# Side-chain substitutions in a minibinder against a dioxygenase ferredoxin

A tyrosine on a strand of the target, flanked by loops and acidic residues, is the most distinctive feature of this site. The target is the ferredoxin subunit of the naphthalene 1,2-dioxygenase system from Comamonadaceae, and the binder is a 69-residue miniprotein that faces it with a four-stranded sheet. All structures and binding effects, however plausible, are computed rather than measured.

Target sequence: MSDWHRASALDEVWEGAPLAVEVAGKPIALYRLGEEIHAIGDLCTHEPDVKLSDGYLDGETIECPMHQSCFNVRTGKVLTPPACNDLPVFPVRIEDGQVLVDIEGVEG

Starting binder sequence: SLVARVRRQAEEIVRELFPNDAPEIEVVLTMERPDRLAFKALDKNGRQVVHFQYREGGELEASINRPPQ

Folding the sequences together gives this model.
């Protein structure tokens, strides 16, 4: 089952600039990697009140601003402790200059 | 301080990119570590318009979420 919602305008999502959005009550971050847009959960799985989009982006790796847990933004996979759980991954579509996400999507 | 110096650099970039909106754009520190910083520039509605990051030994990086004015 899918549940597509508008997350942002396409022209708001740029490489190097993680974008925090709230989609149907879910905190999601959008990342641009070349021509691809990736949507993953924005909350660190170690510190759930902490936004990963506020951290340091190095290529495909986002570093949590609090305890330096790192995650792959393409796959949602946790890369370094103290976090030990992956982020939720949301399918993305681009239609009419808008970024849509499926909030019932498959985990990465 | 390093934070104050880098914040001033970020604010100068915001004024250059968004001269009409800059008085209403806030540069907010989001990550502070000894060797790296991150800030976000937020418009009057709280929407991110720039992501800034700095690594010791490097330059301030600015990644823009919308075209300059």
């Amino acid at each position: 089952m899918s549940d597509w919602h508008r997350a942002s305008a396409l022209d708001e999502v740029w490489e190097g600039a993680p974008l925090a959005v709230e989609v149907a009550g879910k905190p999601i971050a959008l990342y641009r990697l070349g021509e691809e847009i990736h949507a993953i959960g924005d909350l660190c799985t170690h510190e759930p009140d902490v936004k990963l989009s506020d951290g340091y982006l190095d290529g495909e790796t986002i570093e949590c601003p609090m305890h330096q847990s790192c995650f792959n933004v393409r796959t949602g996979k946790v890369l370094t402790p103290p976090a030990c759980n992956d982020l939720p991954v949301f399918p993305v579509r681009i239609e009419d200059g808008q970024v849509l996400v499926d909030i019932e999507g498959v985990e990465g | 301080s390093l934070v104050a110096r880098v914040r001033r650099q970020a604010e100068e970039i915001v004024r250059e990119l968004f001269p009409n909106d800059a008085p209403e754009i806030e540069v907010v520190l989001t990550m502070e570590r000894p060797d790296r910083l991150a800030f976000k520039a937020l418009d009057k509605n709280g929407r991110q318009v720039v992501h800034f990051q700095y690594r010791e030994g490097g330059e301030l990086e600015a990644s823009i979420n919308r075209p300059p004015q």

Each mutant carries one substitution in the binder and is compared with the parent, the best design at that point. A substitution is carried forward only where stated.

## Contacts with the target's backbone and Tyr56

The complex bearing Lys40→His is likely looser than the parent's. Lysine hydrogen-bonds to the target backbone at Pro18 and Ser53 and rests against Asp54. Histidine loses the Pro18 bond, perhaps because its shorter, stiffer side chain cannot bridge both segments.

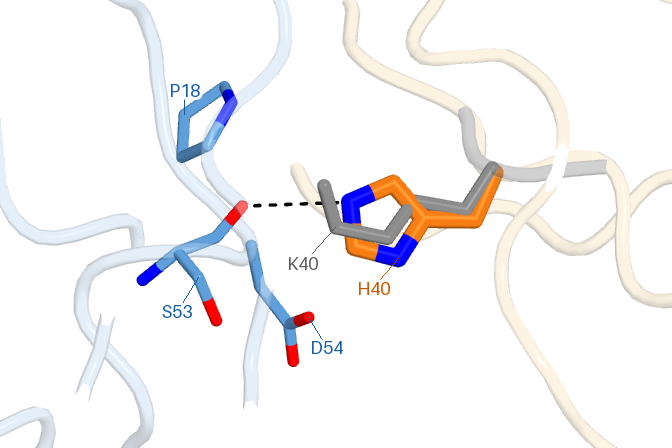
Lys40→His, with the old side chain in gray, the new one in orange, and target Pro18, Ser53 and Asp54 in blue. The close-ups each come from a single predicted structure, whose polar contacts are dashed; only those that persist from model to model count as bonds in the text.

If Asn65→Phe is made, binding is likely to be far poorer. This loop asparagine hydrogen-bonds to the target backbone at Glu12 and Ala17, and through its own backbone to target Trp14. The mutant cannot be placed reliably, so a poor fit of the rigid, nonpolar ring is only an inference.

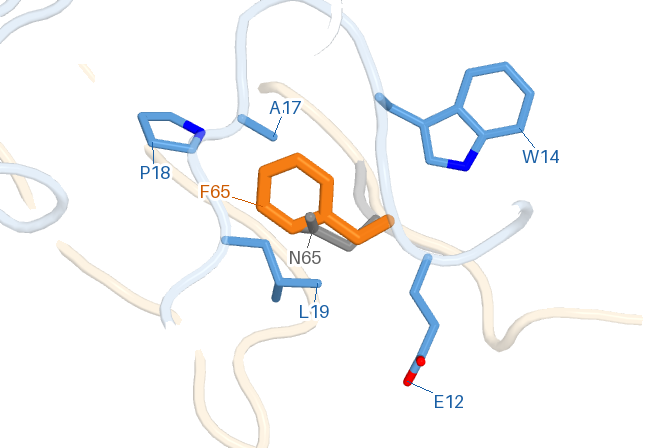
Asn65→Phe, overlaid on the parent's pose, near target Glu12, Trp14 and Ala17.

The Met31→Asn substitution is predicted to hurt binding severely. From the first strand, methionine lies across target Gly55, Tyr56, Glu63 and Pro65, whereas asparagine reaches only Gly55 and Pro65. Binder Arg33, Arg55 and Ser63 also lose contacts, suggesting that a long nonpolar side chain here helps seat the whole sheet.

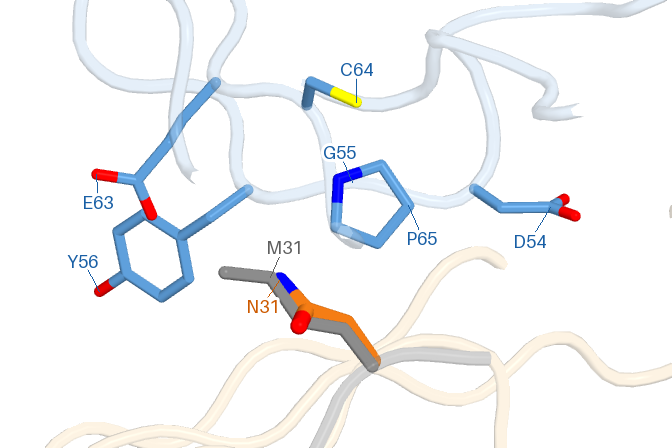
Met31→Asn beside target Gly55, Tyr56, Glu63 and Pro65.

For the Asn65→Ala mutant, the modelled interface binds much worse. Alanine touches target Trp14 but makes none of asparagine's hydrogen bonds. The binder shifts, and although its Lys40 gains a salt bridge to target Asp54, its Thr30 loses hold of that residue.

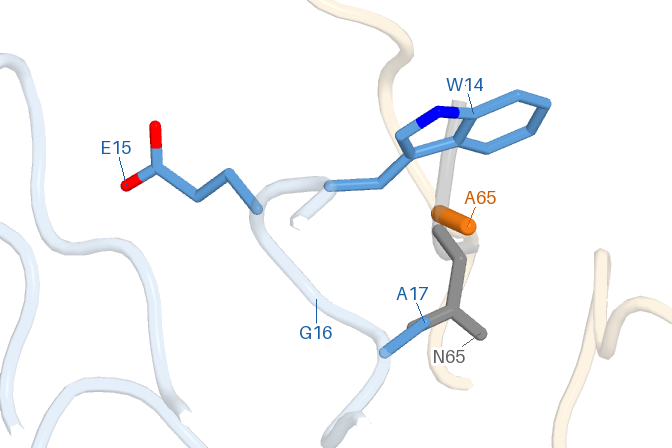
Asn65→Ala, with the parent overlaid on the new pose, near target Trp14, Glu15, Gly16 and Ala17.

With Gln48→His, the complex is likely much looser. Either residue in this binder loop hydrogen-bonds to the backbone of target Pro18. The cost may arise elsewhere, as binder Ser63 and Asn65 lose their bonds to the target backbone at Gly16 and Glu12, respectively.

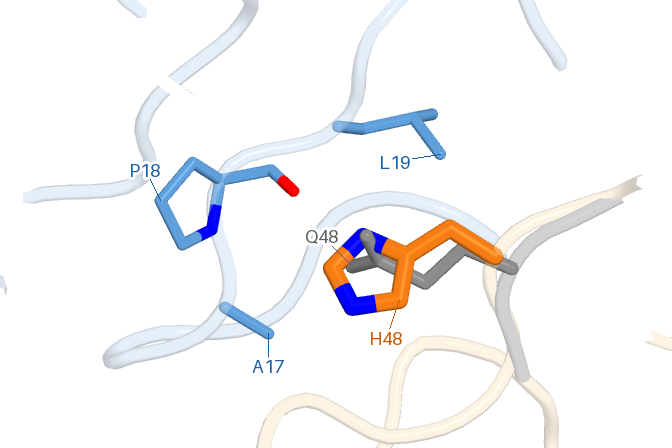
Gln48→His beside target Ala17, Pro18 and Leu19.

If Lys40→Arg is introduced, poorer binding is expected. Arginine forms a salt bridge with target Asp54, but gives up the bonds to the target backbone and brings its positive charge near target Lys51. Both replacements of Lys40 lose the bond to target Pro18, which suggests that this bond matters.

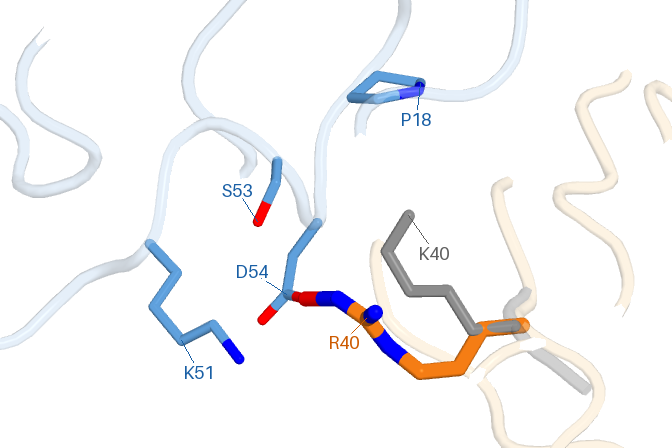
Lys40→Arg among target Pro18, Lys51, Ser53 and Asp54.

## The sheet face and the loop near target Trp14

The Ala38→Ile substitution is computed to hurt binding badly. Alanine, on the second strand, only grazes target Asp54 and Gly55. No dependable pose emerges for the mutant, possibly because a branched side chain has too little room so near the target backbone.

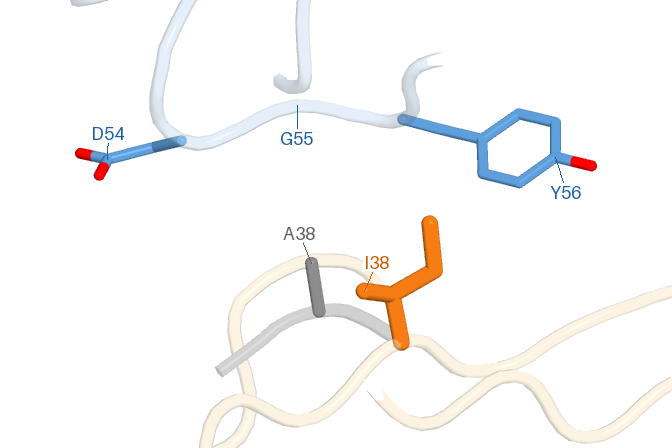
Ala38→Ile facing target Asp54, Gly55 and Tyr56.

For the Asn65→Arg mutant, the interface is predicted to bind about as well as the parent's. Arginine gives up asparagine's hydrogen bonds and lies against target Trp14. A long cationic side chain can pair favorably with an indole ring, which may provide compensation that alanine cannot.

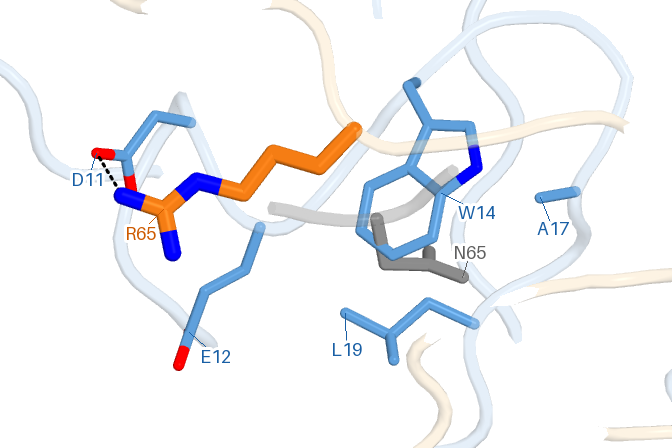
Asn65→Arg near target Asp11, Glu12, Trp14 and Ala17.

The complex bearing Asn65→Gln is likely looser than the parent's. Glutamine keeps the bond to the target backbone at Glu12 and contacts Trp14, but loses the hydrogen bonds to Ala17 and Trp14. Its extra methylene may misplace the amide without offering arginine's charge in return.

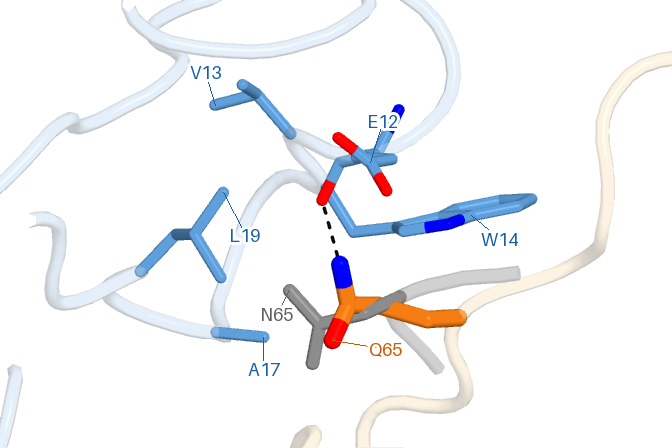
Asn65→Gln near target Glu12, Trp14 and Ala17.

If Arg36→Tyr is made, binding is likely to be much poorer. This second-strand arginine lies against target Tyr56 and forms a salt bridge with target Glu63. Tyrosine cannot supply that charge, a plausible reason for the loss, although the mutant's placement is uncertain.

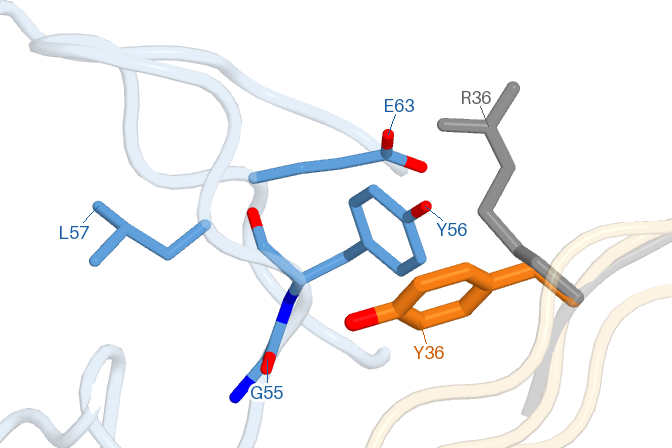
Arg36→Tyr, overlaid on the parent's pose, beside target Tyr56 and Glu63.

The Gln53→Ile substitution is expected to hurt binding. On the third strand, both residues contact target Tyr56, but only glutamine can hydrogen-bond to the backbone of target Leu57. The binder shifts and its Thr30 disengages from target Asp54, so the Leu57 bond may help align the sheet.

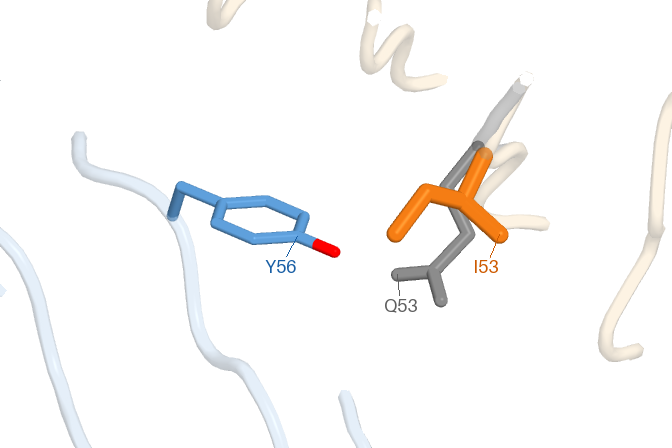
Gln53→Ile, with the parent overlaid on the new pose, beside target Tyr56.

For the Arg33→Glu mutant, the modelled interface binds worse. Arginine, on the first strand, touches and hydrogen-bonds to target Gln68. Glutamate finds no lasting partner and the binder docks differently, perhaps because a negative charge is unwelcome near target Glu63.

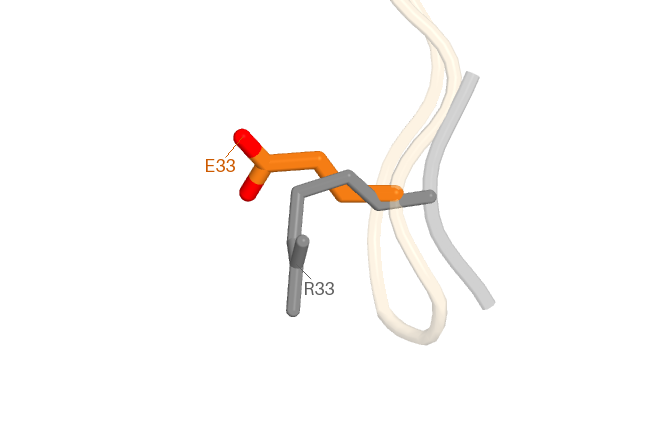
Arg33→Glu, with the parent overlaid on the new pose and no target residue close enough to draw.

With Ala38→Gly, the complex is likely about as tight as the parent's. The faint contact with target Asp54 and Gly55 disappears. Changes elsewhere may cancel out: binder Glu61, for example, gains a hydrogen bond to target Tyr56, while binder Thr30 loses its bond to target Asp54. This position seems to tolerate shrinking better than growing.

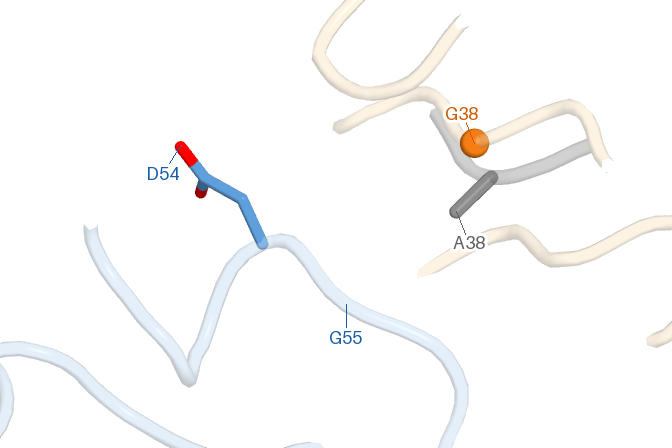
Ala38→Gly facing target Asp54 and Gly55.

## The outer strands and the loop near target Pro18

If Ile64→Ser is made, binding is likely to be better, and this mutant becomes the parent. Both residues merely brush target Trp14 from the fourth strand. Binder Arg33 gains a salt bridge to target Glu63, while binder Lys40 no longer rests against target Asp54. The same bridge appears in mutants that do not improve, so the contacts leave the gain unexplained.

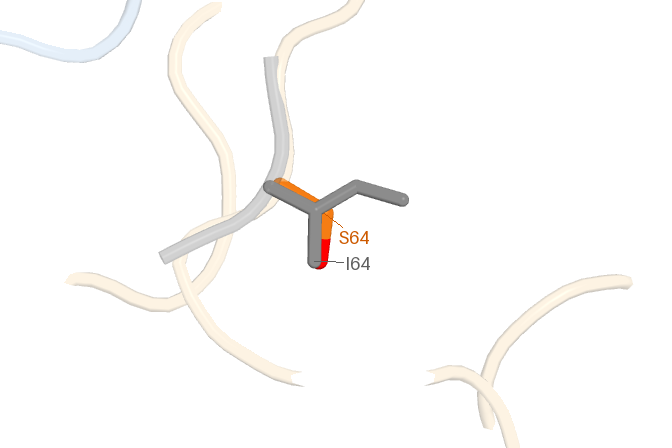
Ile64→Ser, with no target residue close enough to draw.

The Gln48→Asp substitution is predicted to help binding, and it joins Ser64 in the parent. Glutamine bonds to the backbone of target Pro18, whereas aspartate lies against target Leu19 and bonds to the backbone of Ala20. Its short carboxylate may be well placed to accept a hydrogen bond there. Binder Asn65 also regains the bond to target Ala17 seen in the starting design.

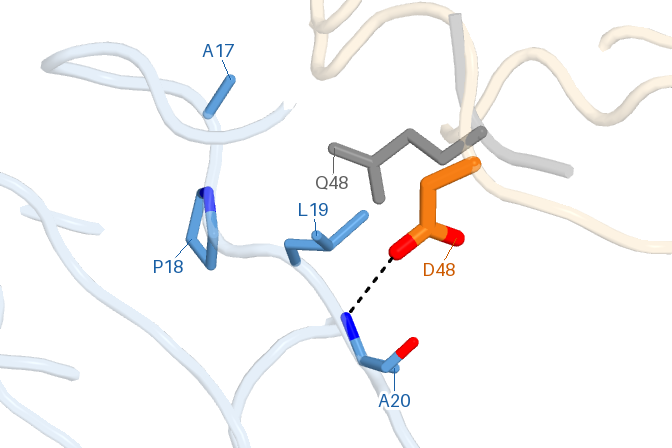
Gln48→Asp beside target Pro18, Leu19 and Ala20.

For the Thr30→Tyr mutant, the interface is computed to bind far worse. This first-strand threonine sits against target Asp54 and hydrogen-bonds to its backbone. The mutant has no well-defined pose, and tyrosine may simply be too large for so close a contact.

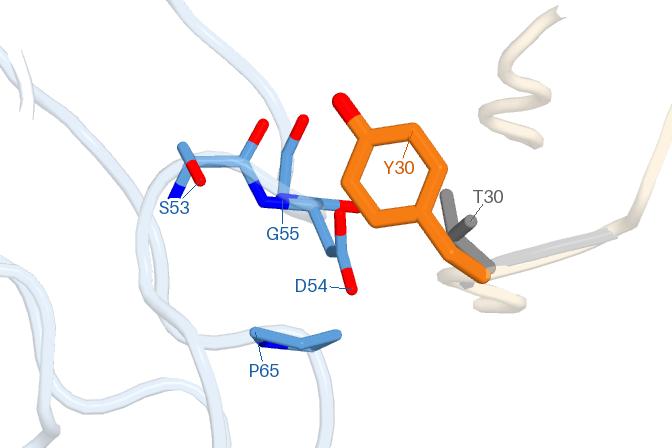
Thr30→Tyr, overlaid on the parent's pose, near target Ser53, Asp54, Gly55 and Pro65.

The complex bearing Arg33→Ile is likely far looser. In the current parent, arginine hydrogen-bonds to the target backbone at Pro65 and Met66 and rests against Gln68. The mutant cannot be positioned with confidence. Like glutamate, isoleucine lacks arginine's reach, positive charge and side-chain donors, which may explain both losses.

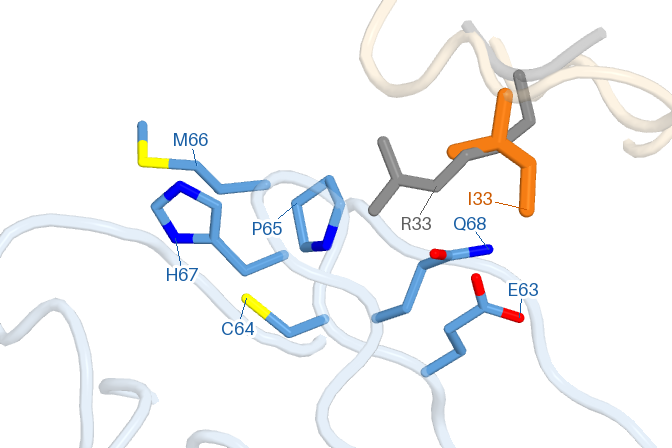
Arg33→Ile, overlaid on the parent's pose, near target Glu63, Pro65, Met66 and Gln68.

If Ser63→Leu is introduced, much poorer binding is expected. Both residues contact target Gly16 and Ala17 from the fourth strand. Binder His51 loses its bond to the backbone of target Gly55, although binder Arg55 and Arg66 gain contacts. Leucine's bulk may disturb the seating of the sheet, but the contacts do not clearly account for so large a loss.

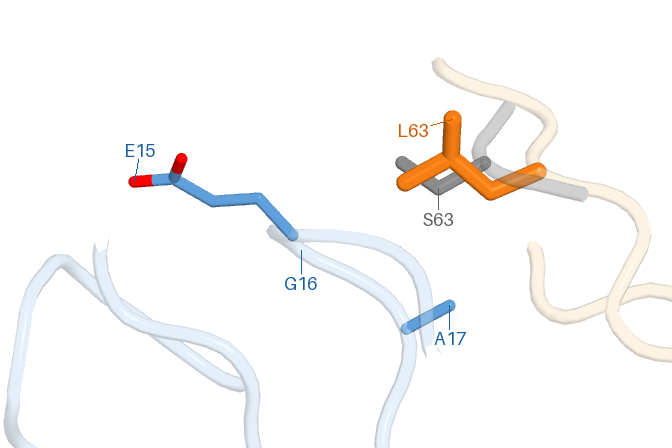
Ser63→Leu beside target Glu15, Gly16 and Ala17.

## The whole interface

The best design combines Ile64→Ser and Gln48→Asp. It is predicted to bind far better than the starting design, and its interface is modelled with confidence.

Final binder sequence: SLVARVRRQAEEIVRELFPNDAPEIEVVLTMERPDRLAFKALDKNGRDVVHFQYREGGELEASSNRPPQ

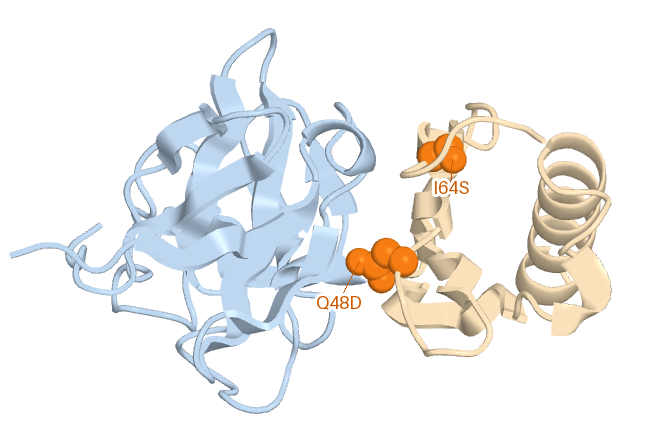
The final complex, with the target in pale blue, the binder in pale orange, and the substituted Asp48 and Ser64 side chains as orange spheres.

The predictions favor a binder that covers target Tyr56 and hydrogen-bonds to the exposed backbone around it. Near that tyrosine, they favor the binder's long nonpolar Met31, a positive Arg36 paired with target Glu63, and the Gln53 amide directed at target Leu57. The target backbone is also held by the binder's compact Thr30, long cationic Arg33 and Lys40, and short polar Asp48 and Asn65, with arginine a comparable alternative at position 65.

Small side chains are favored elsewhere on the binder: alanine or glycine at 38, and serine at 63 and 64, though the reason at 64 is unclear. The predictions argue against bulky residues at 30, 38 and 63, aromatic rings at 36, 40, 48 and 65, a short polar residue at 31, and removal of the positive charge at 33. Even the conservative Lys40→Arg and Asn65→Gln weaken predicted binding, suggesting that at this site the length and shape of a side chain matter along with its chemical class.